# Editing a minibinder against DNA polymerase III subunit chi

The surface this binder covered was a mostly nonpolar patch, formed by a helix bearing a tryptophan and the long stretch of loop that follows it. It belongs to DNA polymerase III subunit chi from an unclassified Ferrovum.

Target sequence: MTRIDFYTHIQDQNLLAQKLIEKAWQQKKTIWVRAANQAQAEAIDLGLWQLHLTSVIPHCLSDDPLAKEVPIVIDAKGLAPWHYDCLVNLHPEQFDYFARFERLLEIVSTDEQDKQFARLRFQHYRNRGFEIYTHNMSRK

Starting binder, 86 residues: SEEVRRLYSELLEEAEKVFSRSDVDRLRELADAALGEPTPQEQLRGAYEFRKYFAVALLKVRDPEDAARLERGILQLIGQVQREAQ

Computed backbone of the complex, before any changes:
């Protein structure tokens, strides 16, 4: 049954997504990133390539010719996922395919509208009986 | 630049010892395409395309020492291209 972790009060969602991707990659997990829009997906994709990290993290956008060959996919097209270890969610809308994943990582910014959408997703998961953990990052 | 061209060449020589022939052939095509771009910014985008295919080939490498050596090589190349694009 999917474990759900909310990371709240996030000032830089893209940077946290990149760090969570790196951590999951180090643990040999596949990652699907559900971006809110194409610009965000592209920024996360580029940011992973530009980081001063000492590793080459194999990733691409979901519409890339190599998308089925990498363990880390960043999607803004609304495609059905083909990796099910970890889901990183940055999109505001409710969705149902999260239940296929071992783990869902929810990233919620300090923006009031983002928080409001996140509360709706939280209630949706809770009403379906999922185990939810919350990490308030406001002092970081 | 001559330094970037050299780094591509050295990396591909090391890759030939480890990667499949088809992966290396593809990487040579991407290196040539990137080096042919007219601006450092376009060359950087070409290097990111090269790195993407390189990373997929690295997933197939079983020897951790080979993988680590090749990883250092690709990061050195990307670092140089980034510096030239600034």
């Amino acid at each position: 049954m999917t474990r759900i972790d909310f990371y709240t009060h996030i000032q830089d969602q893209n940077l946290l997504a990149q760090k969570l991707i790196e951590k999951a990659w180090q643990q040999k997990k596949t990652i699907w990133v559900r971006a809110a829009n194409q610009a965000q997906a592209e920024a996360i994709d580029l940011g992973l390539w530009q980081l001063h990290l000492t590793s080459v993290i194999p990733h691409c956008l979901s519409d890339d010719p190599l998308a089925k060959e990498v363990p880390i996919v960043i999607d803004a097209k609304g495609l059905a996922p083909w990796h099910y270890d970890c889901l990183v969610n940055l999109h505001p809308e409710q969705f149902d395919y999260f239940a296929r994943f071992e783990r869902l990582l929810e990233i919620v910014s300090t923006d009031e509208q983002d928080k409001q959408f996140a509360r709706l997703r939280f209630q949706h998961y809770r009403n379906r009986g999922f185990e939810i953990y919350t990490h308030n990052m406001s002092r970081k | 630049s001559e330094e970037v061209r050299r780094l591509y060449s050295e990396l591909l020589e090391e890759a030939e010892k480890v990667f499949s022939r088809s992966d290396v052939d593809r990487l040579r095509e991407l290196a040539d395409a990137a080096l042919g771009e007219p601006t450092p910014q376009e060359q950087l985008r070409g290097a990111y395309e090269f790195r993407k295919y390189f990373a997929v080939a690295l997933l197939k490498v079983r020897d951790p020492e080979d993988a680590a050596r090749l990883e250092r090589g690709i990061l050195q190349l990307i670092g140089q291209v980034q510096r030239e694009a600034q």

At the outset, the binder's third helix lay across the target's Leu46, Trp49, Gln50, Pro58 and Leu66, while its fourth helix met the target loop from Thr54 to Val56. Each candidate was made from the best design so far, called the baseline, and compared with it. All structures and effects on binding came from a model's assessment of the interface and were computed, not measured.

## 1. Val56→Ala

Val56→Ala, in the binder's third helix, was predicted to be advantageous. The valine had rested against the target's Leu66 and Glu69, and alanine kept only the Leu66 contact. A smaller side chain may have let the helix settle more comfortably, and alanine also suits helices better than valine does. This candidate became the baseline.

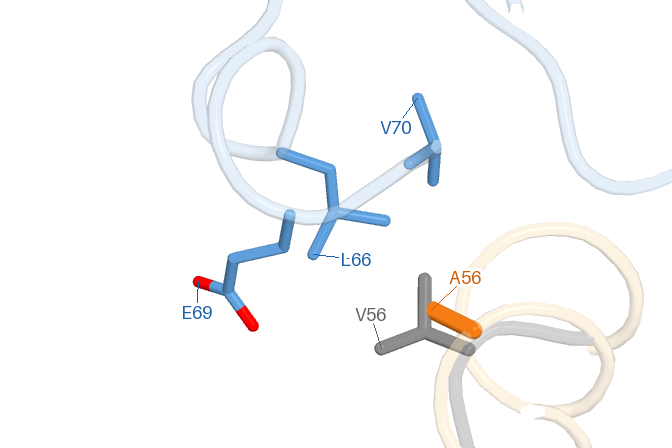
Val56→Ala, with the old side chain in gray, the new one in orange, and target residues Leu66, Glu69 and Val70 in blue. Throughout, dashed lines are the polar contacts of just the one model drawn; only those that persist from model to model count as bonds in the text.

## 2. Ala33→Glu

Ala33→Glu was predicted to be tolerated, with essentially no change. Neither side chain at this second-helix position made lasting contact with the target, which probably explains why the added charge mattered so little. The baseline kept its alanine.

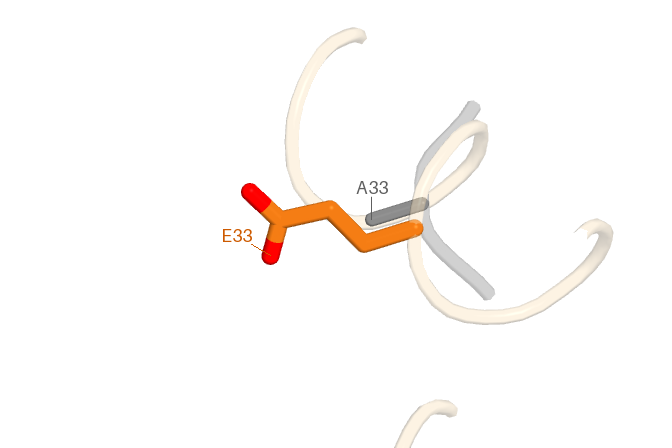
Ala33→Glu, with no target residue near enough to be shown.

## 3. Ile74→Val

The prediction for Ile74→Val, in the fourth helix, was neutral. Isoleucine only grazed the target's Val56, and valine, one carbon smaller, did the same. The edit was not carried forward.

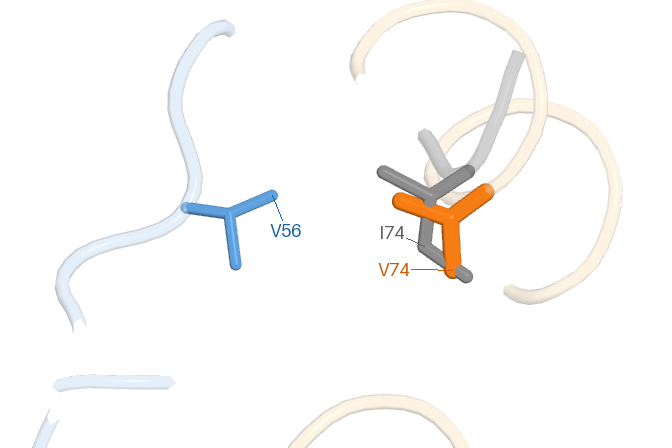
Ile74→Val beside the target's Val56.

## 4. Arg45→Ala/Arg51→Glu/Arg62→Glu

Together, Arg45→Ala/Arg51→Glu/Arg62→Glu were predicted to be highly advantageous. In the third helix, Arg51 had leaned on the target's Trp49 and Val56, whereas glutamate touched just Trp49. Binder positions 45, in the same helix, and 62, in a loop, had no stable target contact before or after. Meanwhile, the binder's Tyr48 regained a contact with the target's Gln50.

These small shifts hardly explain so large a gain. Replacing three arginines made the binder considerably more negative, which may have helped, but no single edit can take the credit. All three entered the baseline.

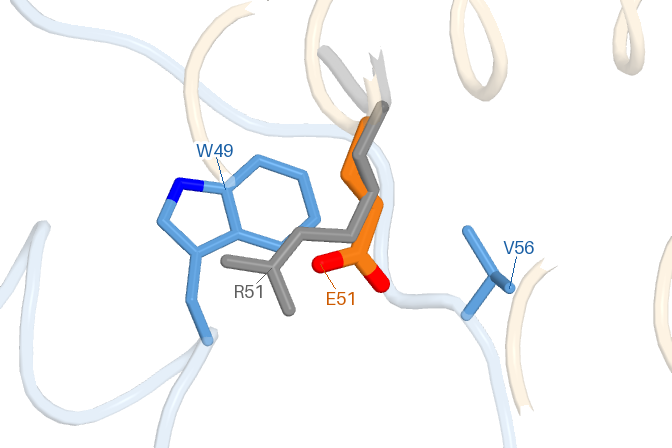
Arg51→Glu with the target's Trp49 and Val56.

## 5. Glu71→Tyr

Glu71→Tyr, in the fourth helix, was predicted to be severely damaging. The glutamate had sat against the target's Val56 and hydrogen-bonded to its backbone. With tyrosine, the binder could not be placed reliably. A bulky ring was probably a poor substitute for a carboxylate at this exposed piece of backbone, and the edit was dropped.

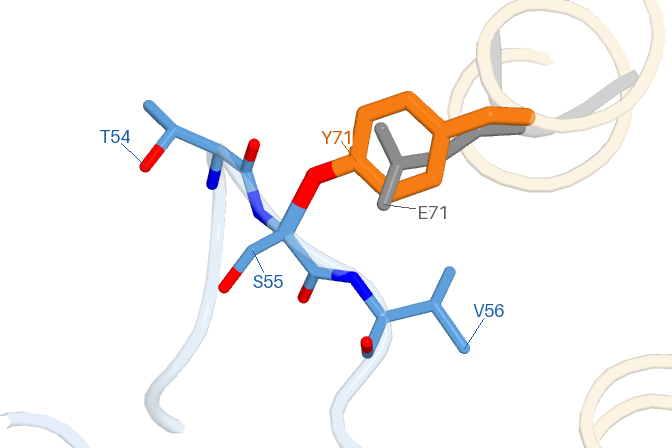
Glu71→Tyr near the target's Thr54, Ser55 and Val56.

## 6. Tyr48→Phe/Tyr53→Leu/Glu71→Leu

The model rated Tyr48→Phe/Tyr53→Leu/Glu71→Leu as very damaging. In the baseline's third helix, Tyr48 covered the target's Leu46, Trp49 and Gln50, and Tyr53 met its Leu66. The candidate's position on the target was uncertain, so its contacts could not be read. A leucine side chain cannot supply the hydrogen bond that binder Glu71 made, a plausible cause that was not isolated here. The baseline stood.

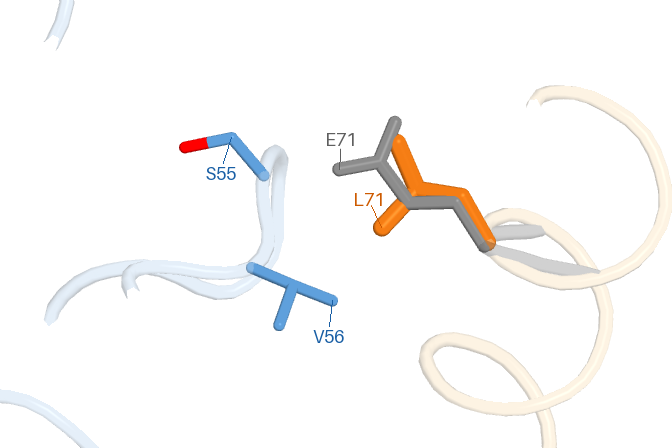
Glu71→Leu, overlaid on the baseline's pose, with the target's Ser55 and Val56.

## 7. Leu59→Ile/Leu75→Trp/Gln82→Phe

Leu59→Ile/Leu75→Trp/Gln82→Phe was predicted to be strongly damaging. Binder Leu59, in the third helix, had nestled among the target's Trp25, Pro58 and Pro71. In the fourth helix, Leu75 had lain along the target loop from Leu53 to Val56, while Gln82 made only glancing contact. No dependable arrangement emerged for the candidate, which was discarded. Tryptophan may have been too large for the loop, though either other edit could have contributed.

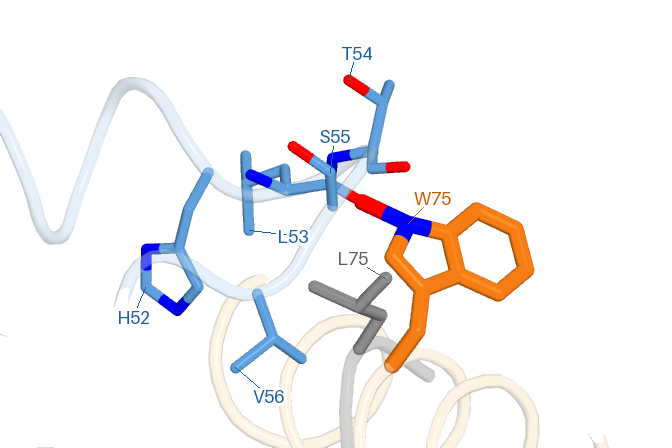
Leu75→Trp and the target's His52 through Val56.

## 8. Tyr48→Phe

On its own, Tyr48→Phe was predicted to be tolerated, about level with the baseline. Phenylalanine preserved the contacts with the target's Leu46, Trp49 and Gln50, suggesting that the ring mattered more than the hydroxyl. It also pointed to the other edits as likelier sources of candidate 6's trouble. With no clear gain, tyrosine stayed.

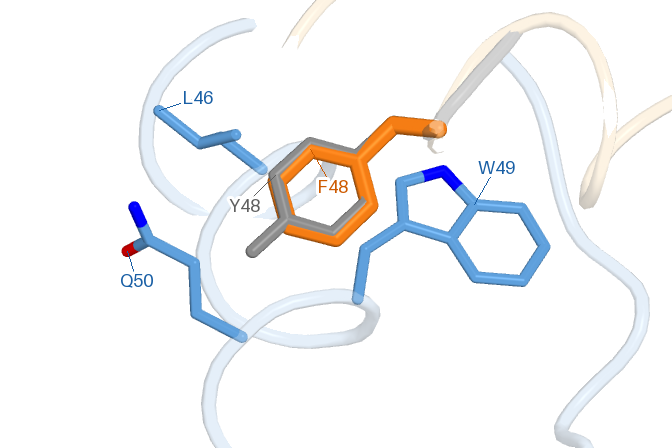
Tyr48→Phe among the target's Leu46, Trp49 and Gln50.

## 9. Tyr53→Asn/Ala55→Ser/Ala56→Leu

Heavy damage was predicted for Tyr53→Asn/Ala55→Ser/Ala56→Leu, all in the third helix. Asparagine scarcely reached the target's Leu66, serine stayed against its Pro58, and leucine spread over its Leu66, Glu69 and Val70. Other contacts appeared too, although binder Lys52 lost the target's Cys60.

Added contacts evidently did not ensure a better fit. Bulk at binder position 56 may have undone the benefit seen in candidate 1, or the polar replacements may have suited their nonpolar partners poorly. None was kept.

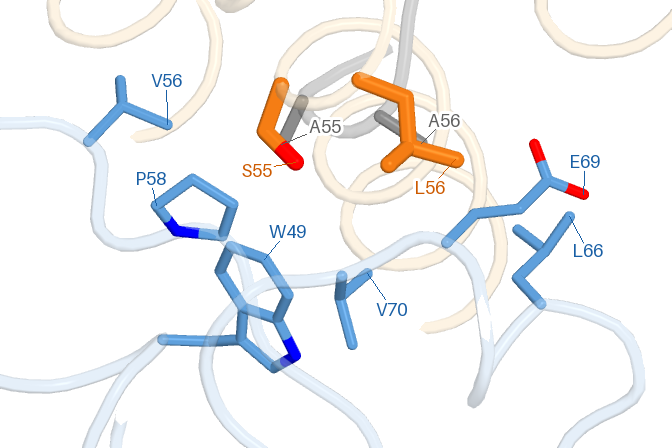
Ala56→Leu and Ala55→Ser, with target residues including Pro58, Leu66, Glu69 and Val70.

## 10. Ala55→Ser/Glu71→Ala/Leu75→Ala

Ala55→Ser/Glu71→Ala/Leu75→Ala was predicted to be very damaging as well. Serine still met the target's Pro58, but binder Ala71 lacked the hydrogen bond to the target's Val56, and binder Ala75 reached only Thr54 of the target loop. The fourth helix's reduced hold was the most visible explanation, though a cost from serine could not be excluded. The baseline was unchanged.

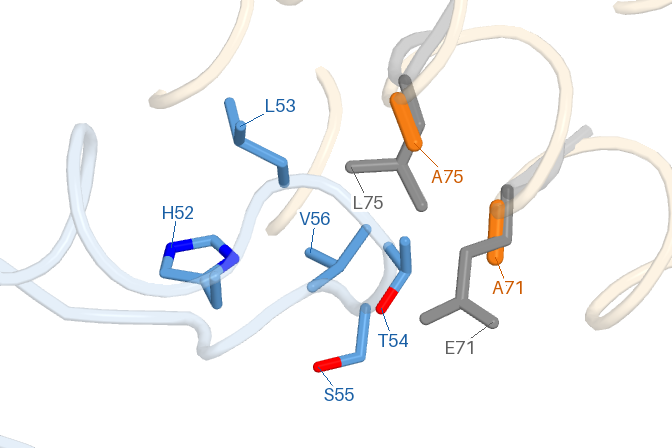
Leu75→Ala and Glu71→Ala alongside the target's His52 through Val56.

## 11. Glu51→Asp

Glu51→Asp was predicted to be severely damaging, despite keeping the charge. Aspartate still touched the target's Trp49 and even hydrogen-bonded to it, but its neighbors rearranged. Binder Tyr48 left the target's Leu46 and Gln50 for a hydrogen bond with its Asp45, binder Lys52 lost target Trp49, and binder Glu49 came near the like-charged target Asp64. The shorter side chain may have drawn the helix into a poorer position. Glutamate was retained.

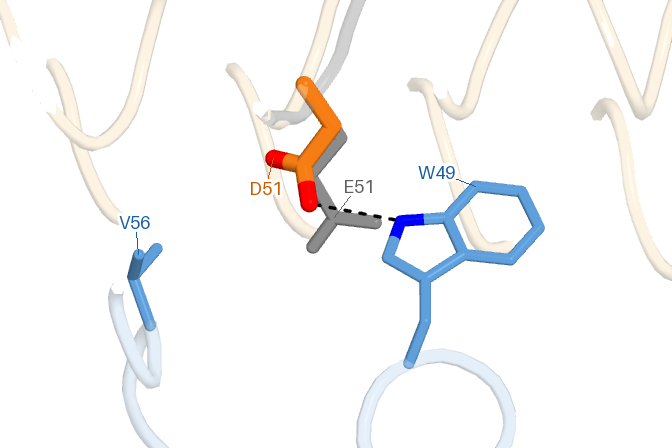
Glu51→Asp next to the target's Trp49 and Val56.

## 12. Ala55→Met

For Ala55→Met, the predicted effect was strongly damaging. Methionine kept alanine's contact with the target's Pro58 and extended to its Val56, but binder Tyr48 and Lys52 lost the target's Gln50 and Cys60, respectively. The longer side chain probably acted as a wedge where the proteins came close, and it was not adopted.

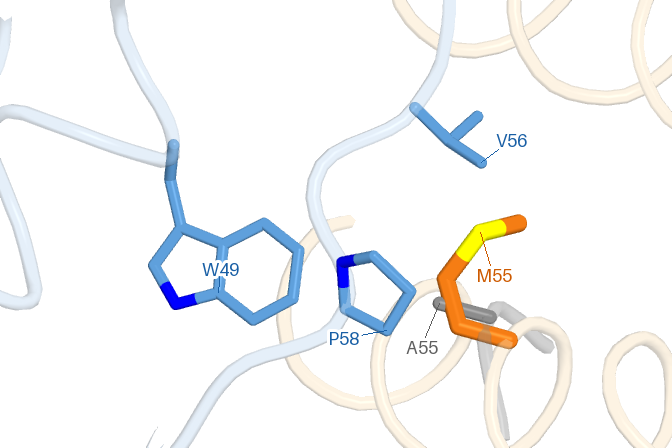
Ala55→Met with the target's Trp49, Val56 and Pro58.

## 13. Tyr53→Phe/Ile74→Tyr/Gln82→Arg

The combination Tyr53→Phe/Ile74→Tyr/Gln82→Arg was predicted to be highly damaging. The edited sites offered little explanation: phenylalanine stayed on the target's Leu66, tyrosine brushed its Val56 as isoleucine had, and arginine added a hydrogen bond to its Trp49 backbone. Elsewhere, binder Tyr48 lost target Gln50 and binder Leu75 lost target Val56, so the new bond may have come at the expense of existing packing. The candidate was set aside.

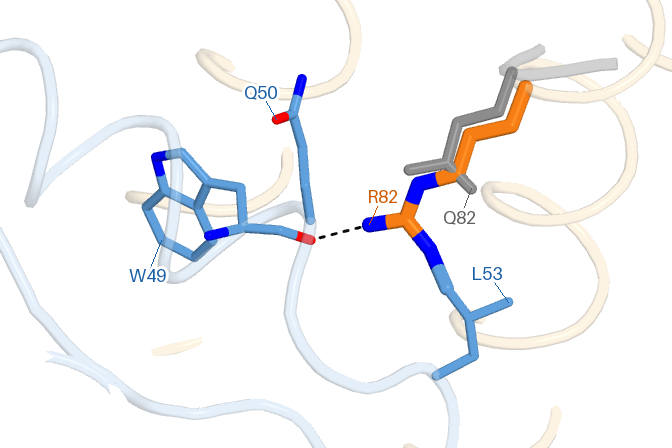
Gln82→Arg near the target's Trp49, Gln50 and Leu53.

## 14. Tyr53→Ile/Ala55→Met/Leu75→Lys

Tyr53→Ile/Ala55→Met/Leu75→Lys came out as severely damaging in the prediction. The original residues had met the target's Leu66, Pro58 and Leu53-to-Val56 stretch, respectively, but the edited complex was too uncertain to interpret. The methionine had already been costly alone, and exchanging a well-packed leucine for a charged lysine may have compounded that. Nothing was carried forward.

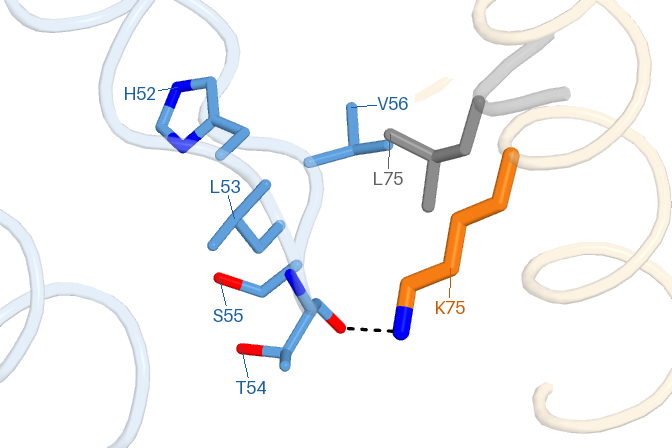
Leu75→Lys beside the target's His52 through Val56.

## 15. Glu71→Lys

The charge reversal Glu71→Lys was predicted to be damaging. Lysine rested on the target's Ser55 instead of its Val56, the backbone hydrogen bond disappeared, and binder Leu75 lost its own contact with that serine. Lysine's side chain cannot accept a hydrogen bond, so this fitted a preference for glutamate's carboxylate here. The baseline kept Glu71.

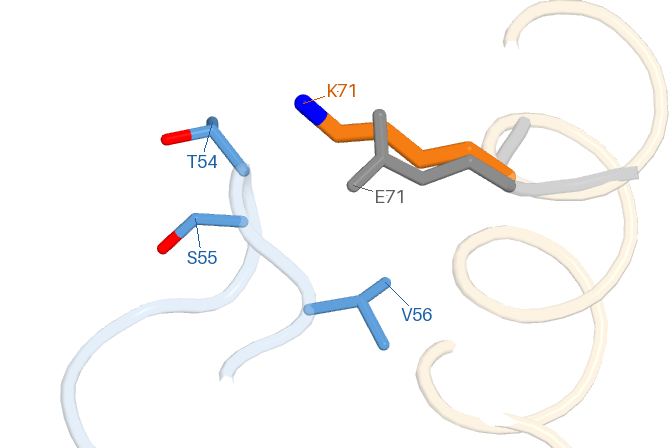
Glu71→Lys with the target's Thr54, Ser55 and Val56.

## 16. Leu59→Ala

The model judged Leu59→Ala damaging. Leucine had filled the space among the target's Trp25, Pro58 and Pro71, while alanine only skimmed Pro58. That nonpolar cluster apparently needed a longer side chain to reach it, and leucine remained.

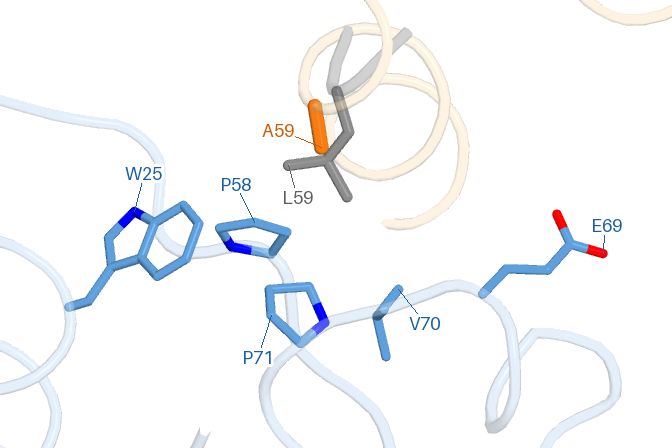
Leu59→Ala amid target residues including Trp25, Pro58 and Pro71.

## 17. Glu51→Phe/Ala56→Asp/Gln82→Lys

Glu51→Phe/Ala56→Asp/Gln82→Lys was predicted to be very damaging. Binder Glu51 had lain against the target's Trp49, while binder Ala56 and Gln82 touched the target only lightly. The candidate gave no trustworthy placement and was not kept. Aspartate beside the target's nonpolar Leu66 and Val70 was one possible cause, and a bulky ring crowding its Trp49 was another.

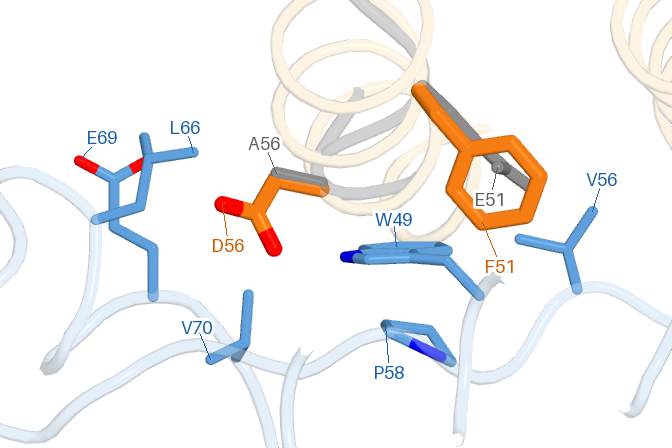
Glu51→Phe and Ala56→Asp, overlaid on the baseline's pose, with target residues including Trp49, Leu66 and Val70.

## The best design

Candidate 4 was the best overall, carrying Arg45→Ala/Arg51→Glu/Val56→Ala/Arg62→Glu relative to the start. It was predicted to be a large improvement on the starting binder, and its interface was modelled with confidence.

Final sequence: SEEVRRLYSELLEEAEKVFSRSDVDRLRELADAALGEPTPQEQLAGAYEFEKYFAAALLKVEDPEDAARLERGILQLIGQVQREAQ

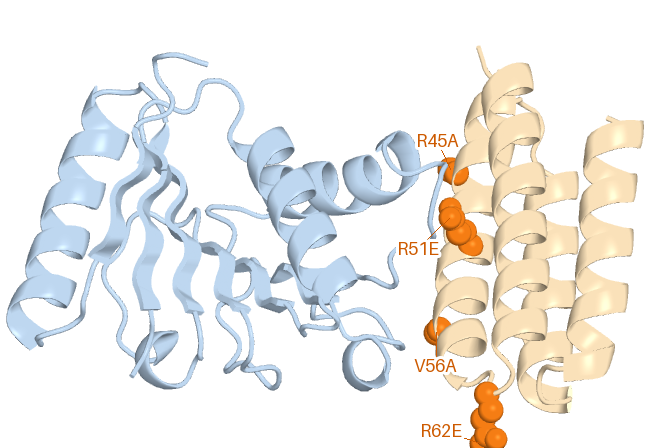
The final complex, with the target in pale blue, the binder in pale orange, and side chains that differ from the start as orange spheres.

## What this target wants from a binder

Along the binder's third helix, the predictions favored an aromatic ring at position 48, either tyrosine or phenylalanine, over the target's Leu46, Trp49 and Gln50. They also favored glutamate at 51, small alanines at 55 and 56, and leucine at 59 to reach the target's Trp25, Pro58 and Pro71. Binder Lys52 formed a salt bridge with target Asp64, and binder Tyr53 covered target Leu66, though neither was tested alone.

On the fourth helix, the favored residues were Glu71, hydrogen-bonded to the target's Val56 backbone, and Leu75, lying along the same loop. Every candidate that replaced either fared worse, although Leu75 was only changed alongside other residues. Replacing the binder's arginines at 45, 51 and 62 was favorable as a group.

The predictions argued against adding bulk at binder positions 55 and 56, shortening the side chains at 51 and 59, or giving up the carboxylate at 71. They also favored protecting the established packing, since several candidates gained new contacts, disturbed old ones and came out far worse.